Shaping a minibinder against MurR

The surface this binder covered on MurR, an HTH-type transcriptional regulator from Lysinibacillus, was mostly helical: a patch near the start of the chain, with oily side chains set among polar and charged ones. The 94-residue minibinder met it with its first two helices and the loop between them. All structures and binding changes here were computed, not observed.

Target sequence: MNLLDRMRDQFHSFTEKEQVIASYIIQRTSIQNENITVLAKELNTSPATITRFCKKVGCKSFIEMKMELERGAAIHKSLNNQRT

Starting binder: SVEEIRRRFVKMAEGAKVGPEFILRFVLYDIRSAIYSAPRGELRRLRREVRRLIRRARRFLLRRAKTGEERREVKRLIRELAREVERIFDERLA

A model of the two together, with the target as the first chain:
């Protein structure tokens, strides 16, 4: 089950802050260049809170979450490219 | 499918502790994914289905709005969503 499915499945149990974090991540097509400190400031929270969210959805860190998001996007695009 | 996107939207909206702006981000992501994964021959049909989905999402959110200000915000968010979705369709069809 990919990261986005895990977020959707758990959305009802997230706190308000966690729902904001999840929706911000979904809004971005890529967060690869996002610094966790900058992200925390933009979301009016702390890097610790973002790290806890990452762990809650099954990632060991913010970096791992970014890598999993990138992998999911690449697999999706790869399947589309192979059809033509 | 568009119907699955609708079901996810309703389920998330029922559990939301945040305003509609945040839930519509998930809807946009799902719509974008559908547009880029669809064969070109399916895009016109998909566009019609997505436009219907957006109208249904608008009606759903307006029924939940409690003030005139909330209704104006929903209308604004839906216009922005529709605009971005049409932009994505145009890119795919270019």
């Amino acid at each position: 089950m990919n990261l986005l499915d895990r977020m959707r499945d758990q959305f009802h149990s997230f706190t308000e802050k966690e729902q904001v974090i999840a929706s911000y991540i979904i809004q971005r097509t890529s967060i690869q260049n996002e610094n966790i400190t900058v992200l925390a400031k933009e979301l009016n929270t702390s890097p610790a809170t973002i790290t806890r969210f990452c762990k809650k959805v099954g990632c060991k860190s913010f970096i791992e979450m970014k890598m999993e998001l990138e992998r999911g996007a690449a697999i999706h695009k790869s399947l589309n490219n192979q059809r033509t | 499918s568009v119907e699955e996107i609708r079901r996810r939207f309703v389920k998330m909206a029922e559990g939301a502790k945040v305003g509609p702006e945040f839930i519509l981000r998930f809807v946009l992501y799902d719509i974008r994914s559908a547009i880029y994964s669809a064969p070109r021959g399916e895009l016109r049909r998909l566009r019609r289905e997505v436009r219907r989905l957006i109208r249904r999402a608008r009606r759903f959110l307006l029924r939940r709005a409690k003030t005139g200000e909330e209704r104006r915000e929903v209308k604004r968010l839906i216009r922005e969503l529709a605009r971005e979705v049409e932009r994505i369709f145009d890119e795919r069809l270019a």

Each variant was built on the current lead, the best design up to that point, and compared with it.

My read on tyrosine 29 to lysine was a probable large loss in affinity. The tyrosine had rested against the target's Leu4 and Ile26, and the variant had no reliable pose. A flexible, charged chain was presumably a poor cover for that oily patch.

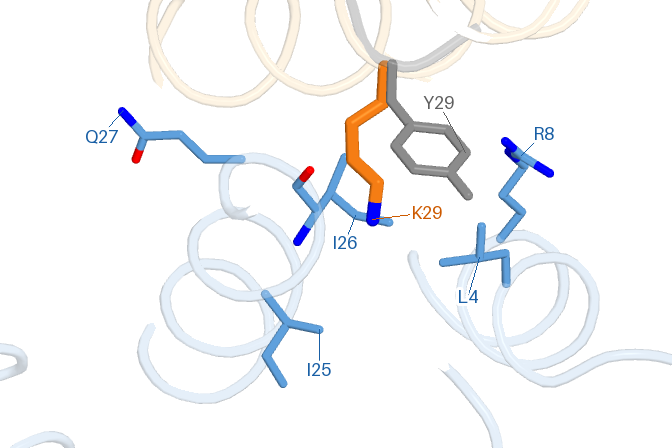
Tyrosine 29 to lysine, laid onto the earlier design's pose, with the old side chain gray, the new one orange, and target Leu4, Arg8, Ile25, Ile26 and Gln27 blue. In every panel, a dashed line is a polar contact in that particular model; the discussion ignores those that don't recur across predictions.

According to the model, alanine 16 to glycine sharply decreased binding. This loop alanine only grazed the target's Phe11 and Gln19, so contacts hardly explained why the pose became uncertain. Glycine may have loosened the loop.

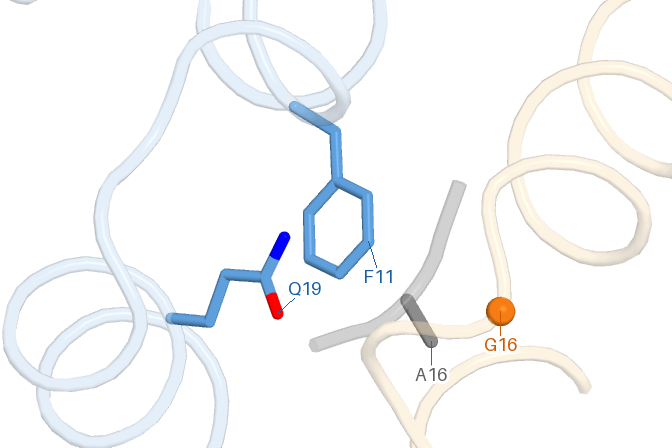
Alanine 16 to glycine, with target Phe11 and Gln19.

Phenylalanine 22 to tryptophan with arginine 25 to glutamine gave about the same predicted affinity. The larger ring kept the target's Val20 and Ser23, reached Tyr24, and added a backbone hydrogen bond with Ser23. Glutamine still touched target Gln27 but lost arginine's hydrogen bond to it. These changes may have cancelled out.

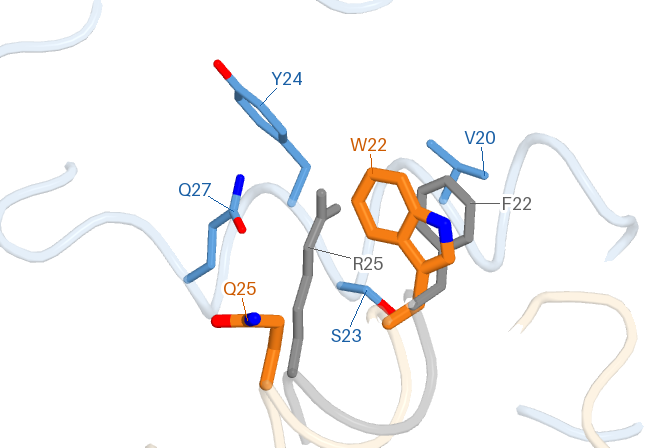
Phenylalanine 22 to tryptophan and arginine 25 to glutamine, with target Val20, Ser23, Tyr24 and Gln27.

Arginine 25 to glycine alone made the binder no better or worse in the model. Packing against the target's Ser23 and Gln27 largely vanished, along with the hydrogen bond, suggesting that arginine's contacts were dispensable.

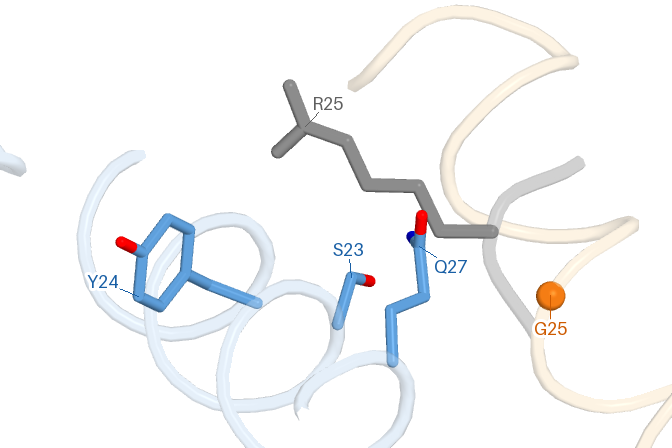
Arginine 25 to glycine, with target Ser23, Tyr24 and Gln27.

With arginine 8 to asparagine, glutamate 21 to lysine and tyrosine 36 to leucine, predicted binding improved. Asparagine still lay against the target's own Arg8, but without pressing two positive charges together. Leucine settled against target His76, where tyrosine had only brushed Asn80, and position 21 had no lasting contact either way. Charge relief and new packing were both plausible causes, but neither was isolated. All three mutations entered the current lead.

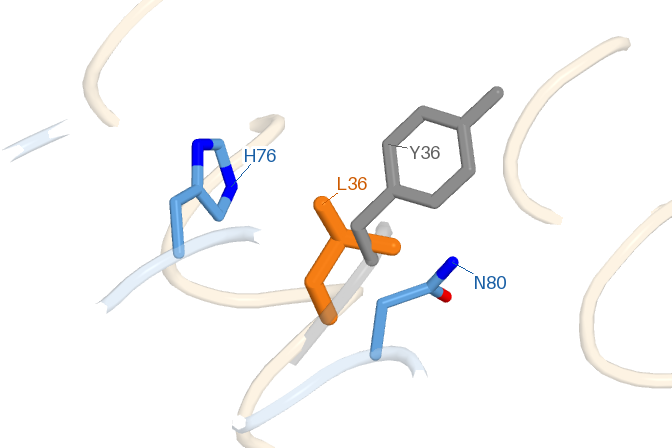
Tyrosine 36 to leucine, with target His76 and Asn80.

The mutant combining phenylalanine 22 to tryptophan and tyrosine 29 to phenylalanine was expected to bind less avidly than the current lead. Tryptophan held the target's Ser23 but not Val20. Phenylalanine, lacking tyrosine's hydroxyl, kept target Leu4 and Ile26 but lost Thr29. Either loss could have mattered.

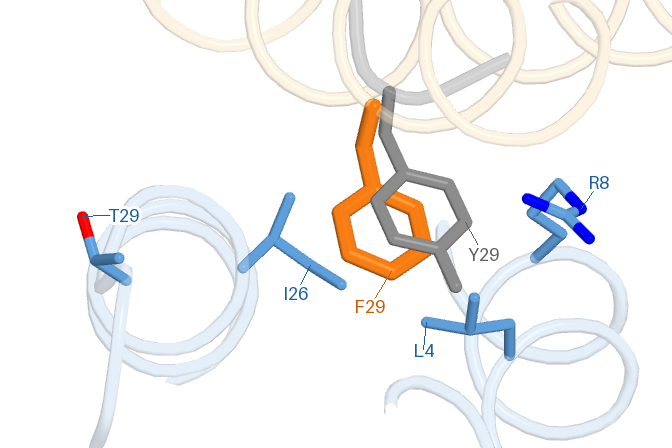
Tyrosine 29 to phenylalanine, with target Leu4, Arg8, Ile26 and Thr29.

I read arginine 25 to leucine as a likely steep drop in affinity. Arginine had been hydrogen bonding to the target's Ser23 and Gln27, and no dependable pose emerged without it here. Since glycine had been tolerated earlier, the trouble may have been a bulky, oily group beside polar neighbors.

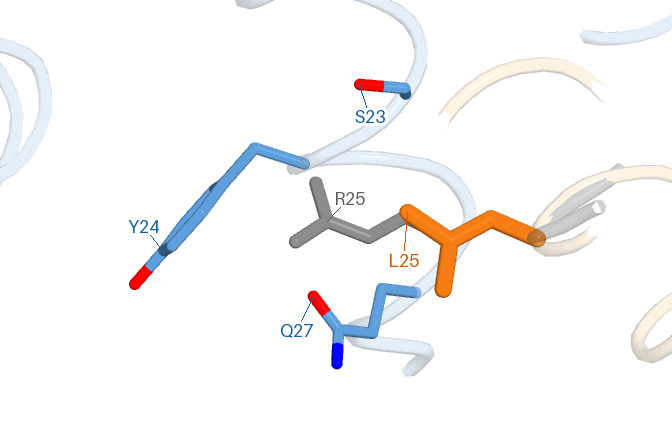
Arginine 25 to leucine, laid onto the earlier design's pose, with target Ser23, Tyr24 and Gln27.

In the model, lysine 17 to arginine greatly weakened binding. This loop lysine lay along the target's Thr15, Glu16 and Gln19 and hydrogen bonded to the backbone of His12 and Phe14. Arginine kept the charge but yielded no trustworthy pose, perhaps because its broad, flat tip could not fit where the compact amine had.

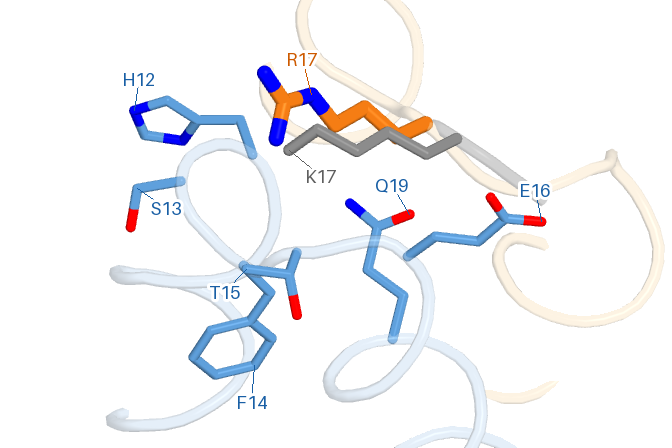
Lysine 17 to arginine, with target His12 through Glu16 and Gln19.

Valine 18 to glycine came out as a loss in predicted affinity. Valine had leaned on the target's Gln19 and made a backbone hydrogen bond with it, whereas glycine barely reached it. Binder Ile23 also lost target Phe11, suggesting that valine had braced its surroundings.

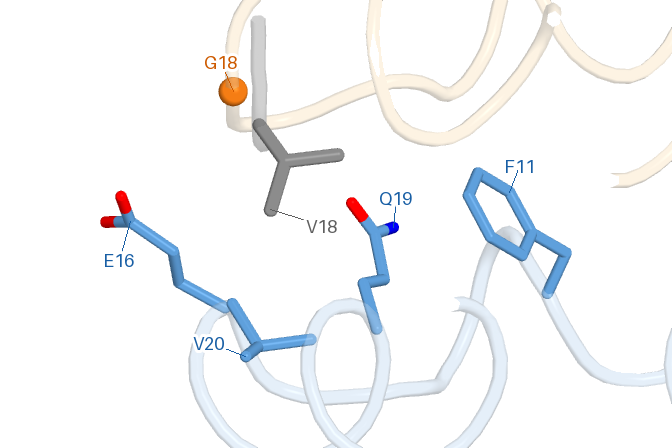
Valine 18 to glycine, with target Phe11, Glu16, Gln19 and Val20.

Phenylalanine 22 to leucine made the binder far worse at binding, as modelled. Leucine left the target's Val20 for Phe11, Gln19 and Ala22, and the pose shifted. Binder Gly15 lost its hydrogen bond to target Gln19, and Lys17 its bond to target Phe14. The new packing apparently came at the loop's expense.

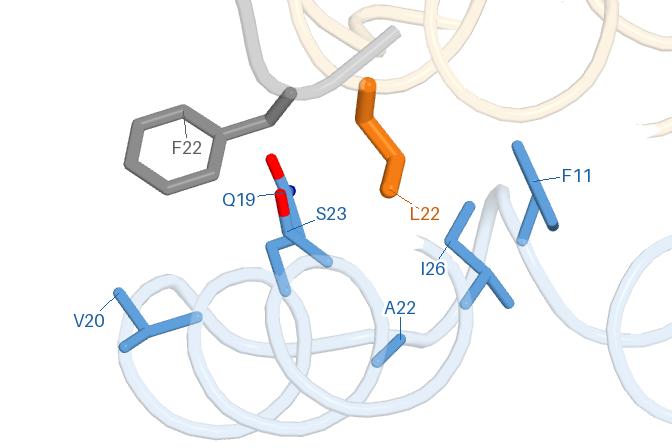
Phenylalanine 22 to leucine, with target Phe11, Gln19, Val20, Ala22, Ser23 and Ile26.

With glycine 15 to serine, predicted binding suffered badly. Glycine, at the end of the first helix, had made a backbone hydrogen bond to the target's Gln19, and the variant found no convincing pose. A side chain may have crowded the target or disturbed the turn.

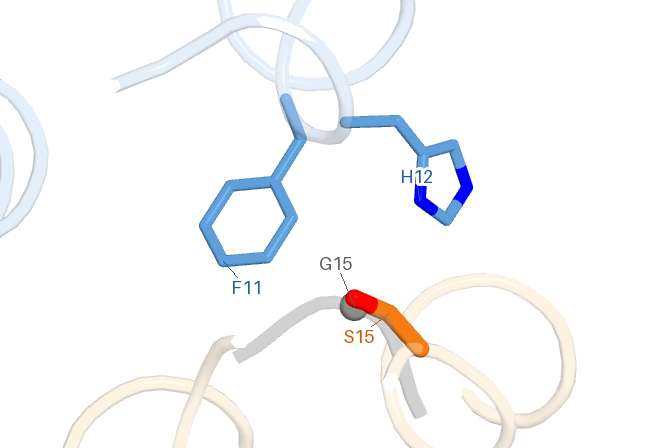
Glycine 15 to serine, with target Phe11 and His12.

The lysine 17 to alanine mutant was expected to bind much less avidly. A methyl group could not reach the backbone of the target's His12 and Phe14, and the pose was again uncertain. Together with the arginine result, this suggested a need for both lysine's reach and its slim tip.

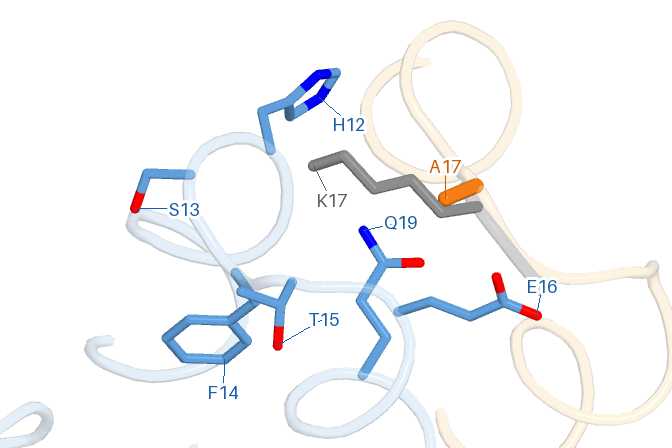
Lysine 17 to alanine, with target His12 through Glu16 and Gln19.

My read on phenylalanine 22 to histidine was a probable gain in affinity. Histidine preserved the packing against the target's Val20 and Ser23 and added a hydrogen bond to Ser23. A small polar ring seemed to suit this half-oily, half-polar spot, and it joined the current lead.

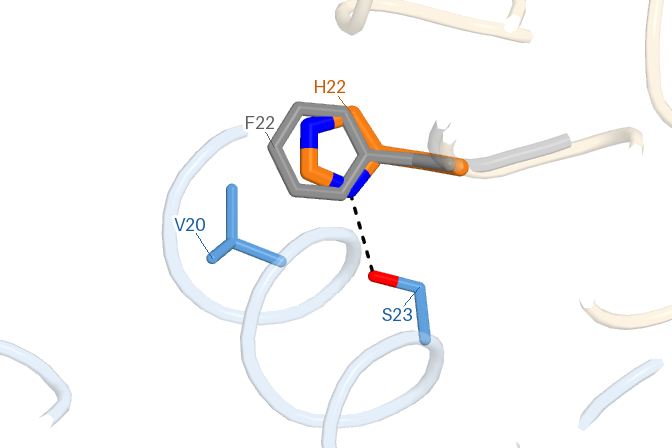
Phenylalanine 22 to histidine, with target Val20 and Ser23.

According to the model, isoleucine 23 to leucine, phenylalanine 26 to isoleucine and alanine 38 to valine together cut binding sharply. Leucine kept the target's Phe11, but isoleucine 26 no longer reached Ala22, and position 38 lost its faint touch on Arg83. Binder Arg25 also lost its hydrogen bonds. Removing the central ring was a likely culprit, though untested alone.

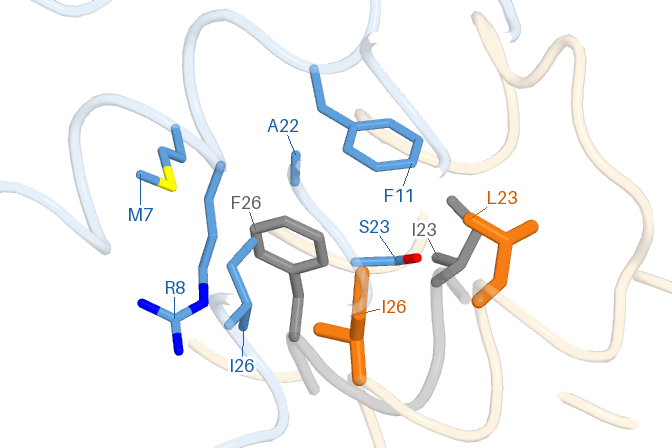
Phenylalanine 26 to isoleucine and isoleucine 23 to leucine, with target Met7, Arg8, Phe11, Ala22, Ser23 and Ile26.

Methionine 12 to phenylalanine, valine 18 to isoleucine and phenylalanine 26 to valine brought a large predicted loss. The new ring at 12 reached the target's Ile26, but isoleucine 18 lost Glu16, and valine 26 lost Phe11 and Ala22. The pose shifted, pulling binder His22 off target Val20 and Ser23. Shrinking position 26 was again a suspect, without proof.

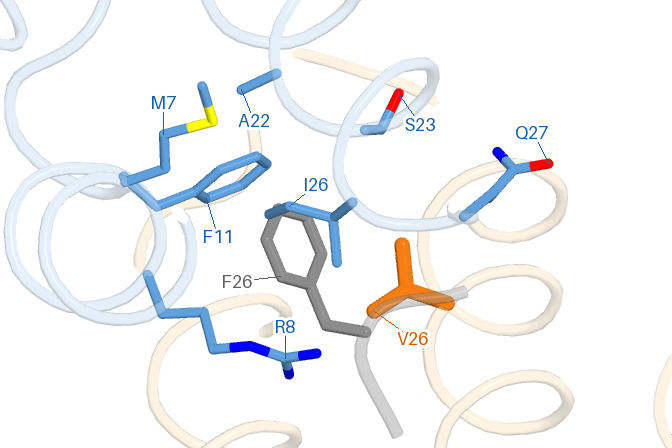
Phenylalanine 26 to valine, with target Met7, Arg8, Phe11, Ala22, Ser23, Ile26 and Gln27.

Lysine 75 to arginine left modelled binding essentially unchanged. Neither residue, on the binder's fourth helix, made lasting contact with the target, and the charge stayed the same.

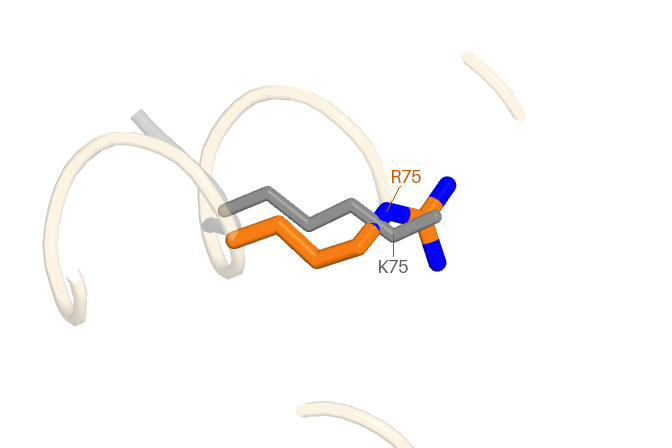
Lysine 75 to arginine, with no target residue close enough to draw.

With arginine 25 to proline alongside lysine 75 to arginine, predicted binding improved. Because the second mutation had been neutral alone, proline probably made the difference. It touched the target's Gln27 and gave up arginine's hydrogen bonds, while binder His22 gained a backbone hydrogen bond with target Ser23 and Tyr29 a bond to target Asn2. Some other contacts slipped, including binder Lys17's bond to target His12. Rigid, compact proline may have seated the second helix better. Both mutations went into the current lead.

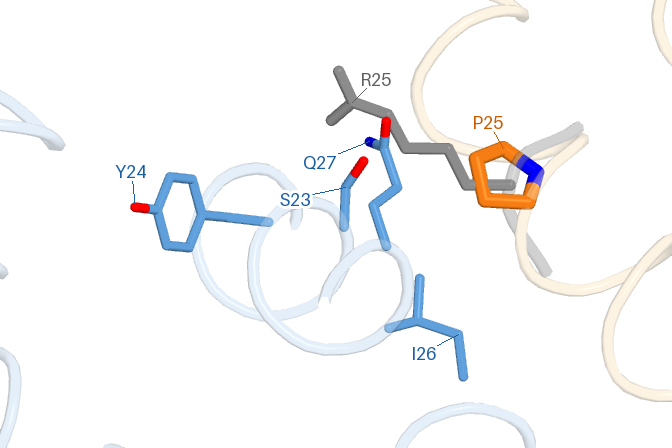
Arginine 25 to proline, with target Ser23, Tyr24, Ile26 and Gln27.

The mutant carrying glycine 15 to valine and arginine 40 to phenylalanine was expected to bind less avidly. Valine pressed on the target's Phe11 and His12 but lost the backbone hydrogen bond to Gln19, and phenylalanine let go of target Thr84. This fitted a preference for glycine at 15, though position 40 could have shared the blame.

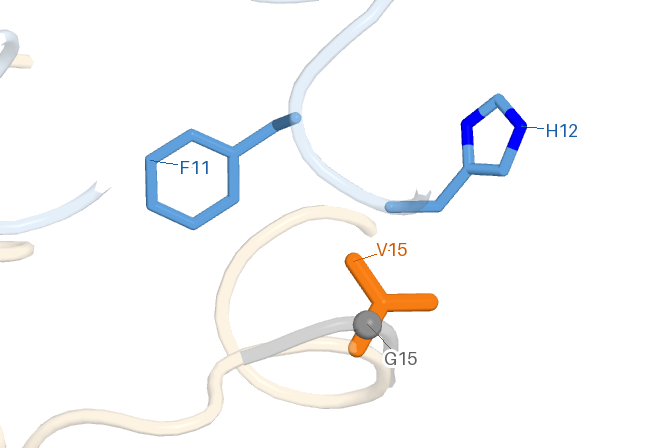
Glycine 15 to valine, with target Phe11 and His12.

I read glutamate 14 to lysine, alanine 16 to serine and histidine 22 to tyrosine as a probable loss in affinity. Position 14 stayed clear of the target, and serine, like alanine, only skimmed its Phe11 and Gln19. Tyrosine touched target Val20 but lacked histidine's side-chain hydrogen bond to Ser23, a plausible cause that was not isolated.

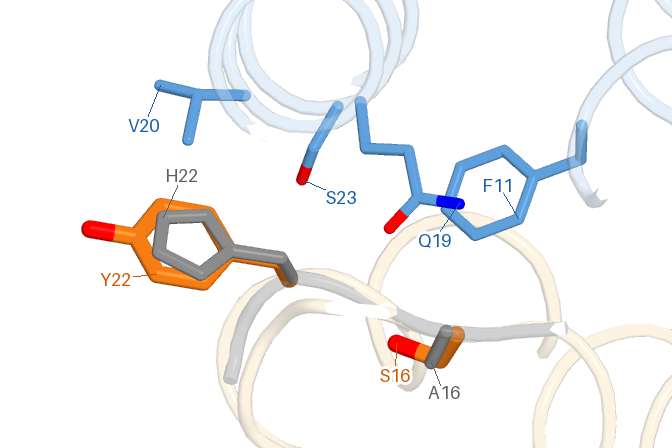
Histidine 22 to tyrosine and alanine 16 to serine, with target Phe11, Gln19, Val20 and Ser23.

The best design overall carried Asn8, Lys21, His22, Pro25, Leu36 and Arg75. It had a confidently modelled interface and was predicted to bind far better than the starting binder.

Best design: SVEEIRRNFVKMAEGAKVGPKHILPFVLYDIRSAILSAPRGELRRLRREVRRLIRRARRFLLRRAKTGEERREVRRLIRELAREVERIFDERLA

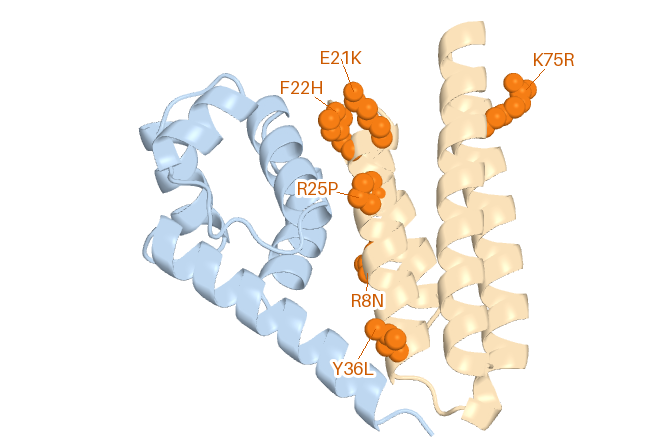
The final complex, with the target pale blue, the binder pale orange, and side chains that differ from the start as orange spheres.

What the predictions favored on MurR was an aromatic center beside a precisely fitted loop. Binder Phe26 covered the target's Met7, Phe11, Ala22 and Ile26, supported by Met12 and Ile23 on target Phe11, while binder Tyr29 covered target Leu4 and Ile26 and offered a hydroxyl for hydrogen bonding. Around the loop, they favored Gly15, Ala16, Lys17 and Val18, with the lysine reaching the target's backbone at Phe14 and the binder's backbone holding target Gln19.

At the edge, they favored a small hydrogen-bonding ring at binder position 22 for target Ser23, and proline at 25. Target Arg8 paired with binder Asp30, and neutral Asn8 and Leu36 came as part of a beneficial set. The changes to avoid, by these predictions, were substituting Gly15 or Lys17, putting glycine at 16 or 18, leucine at 22 or 25, or lysine at 29, and probably shrinking the ring at 26.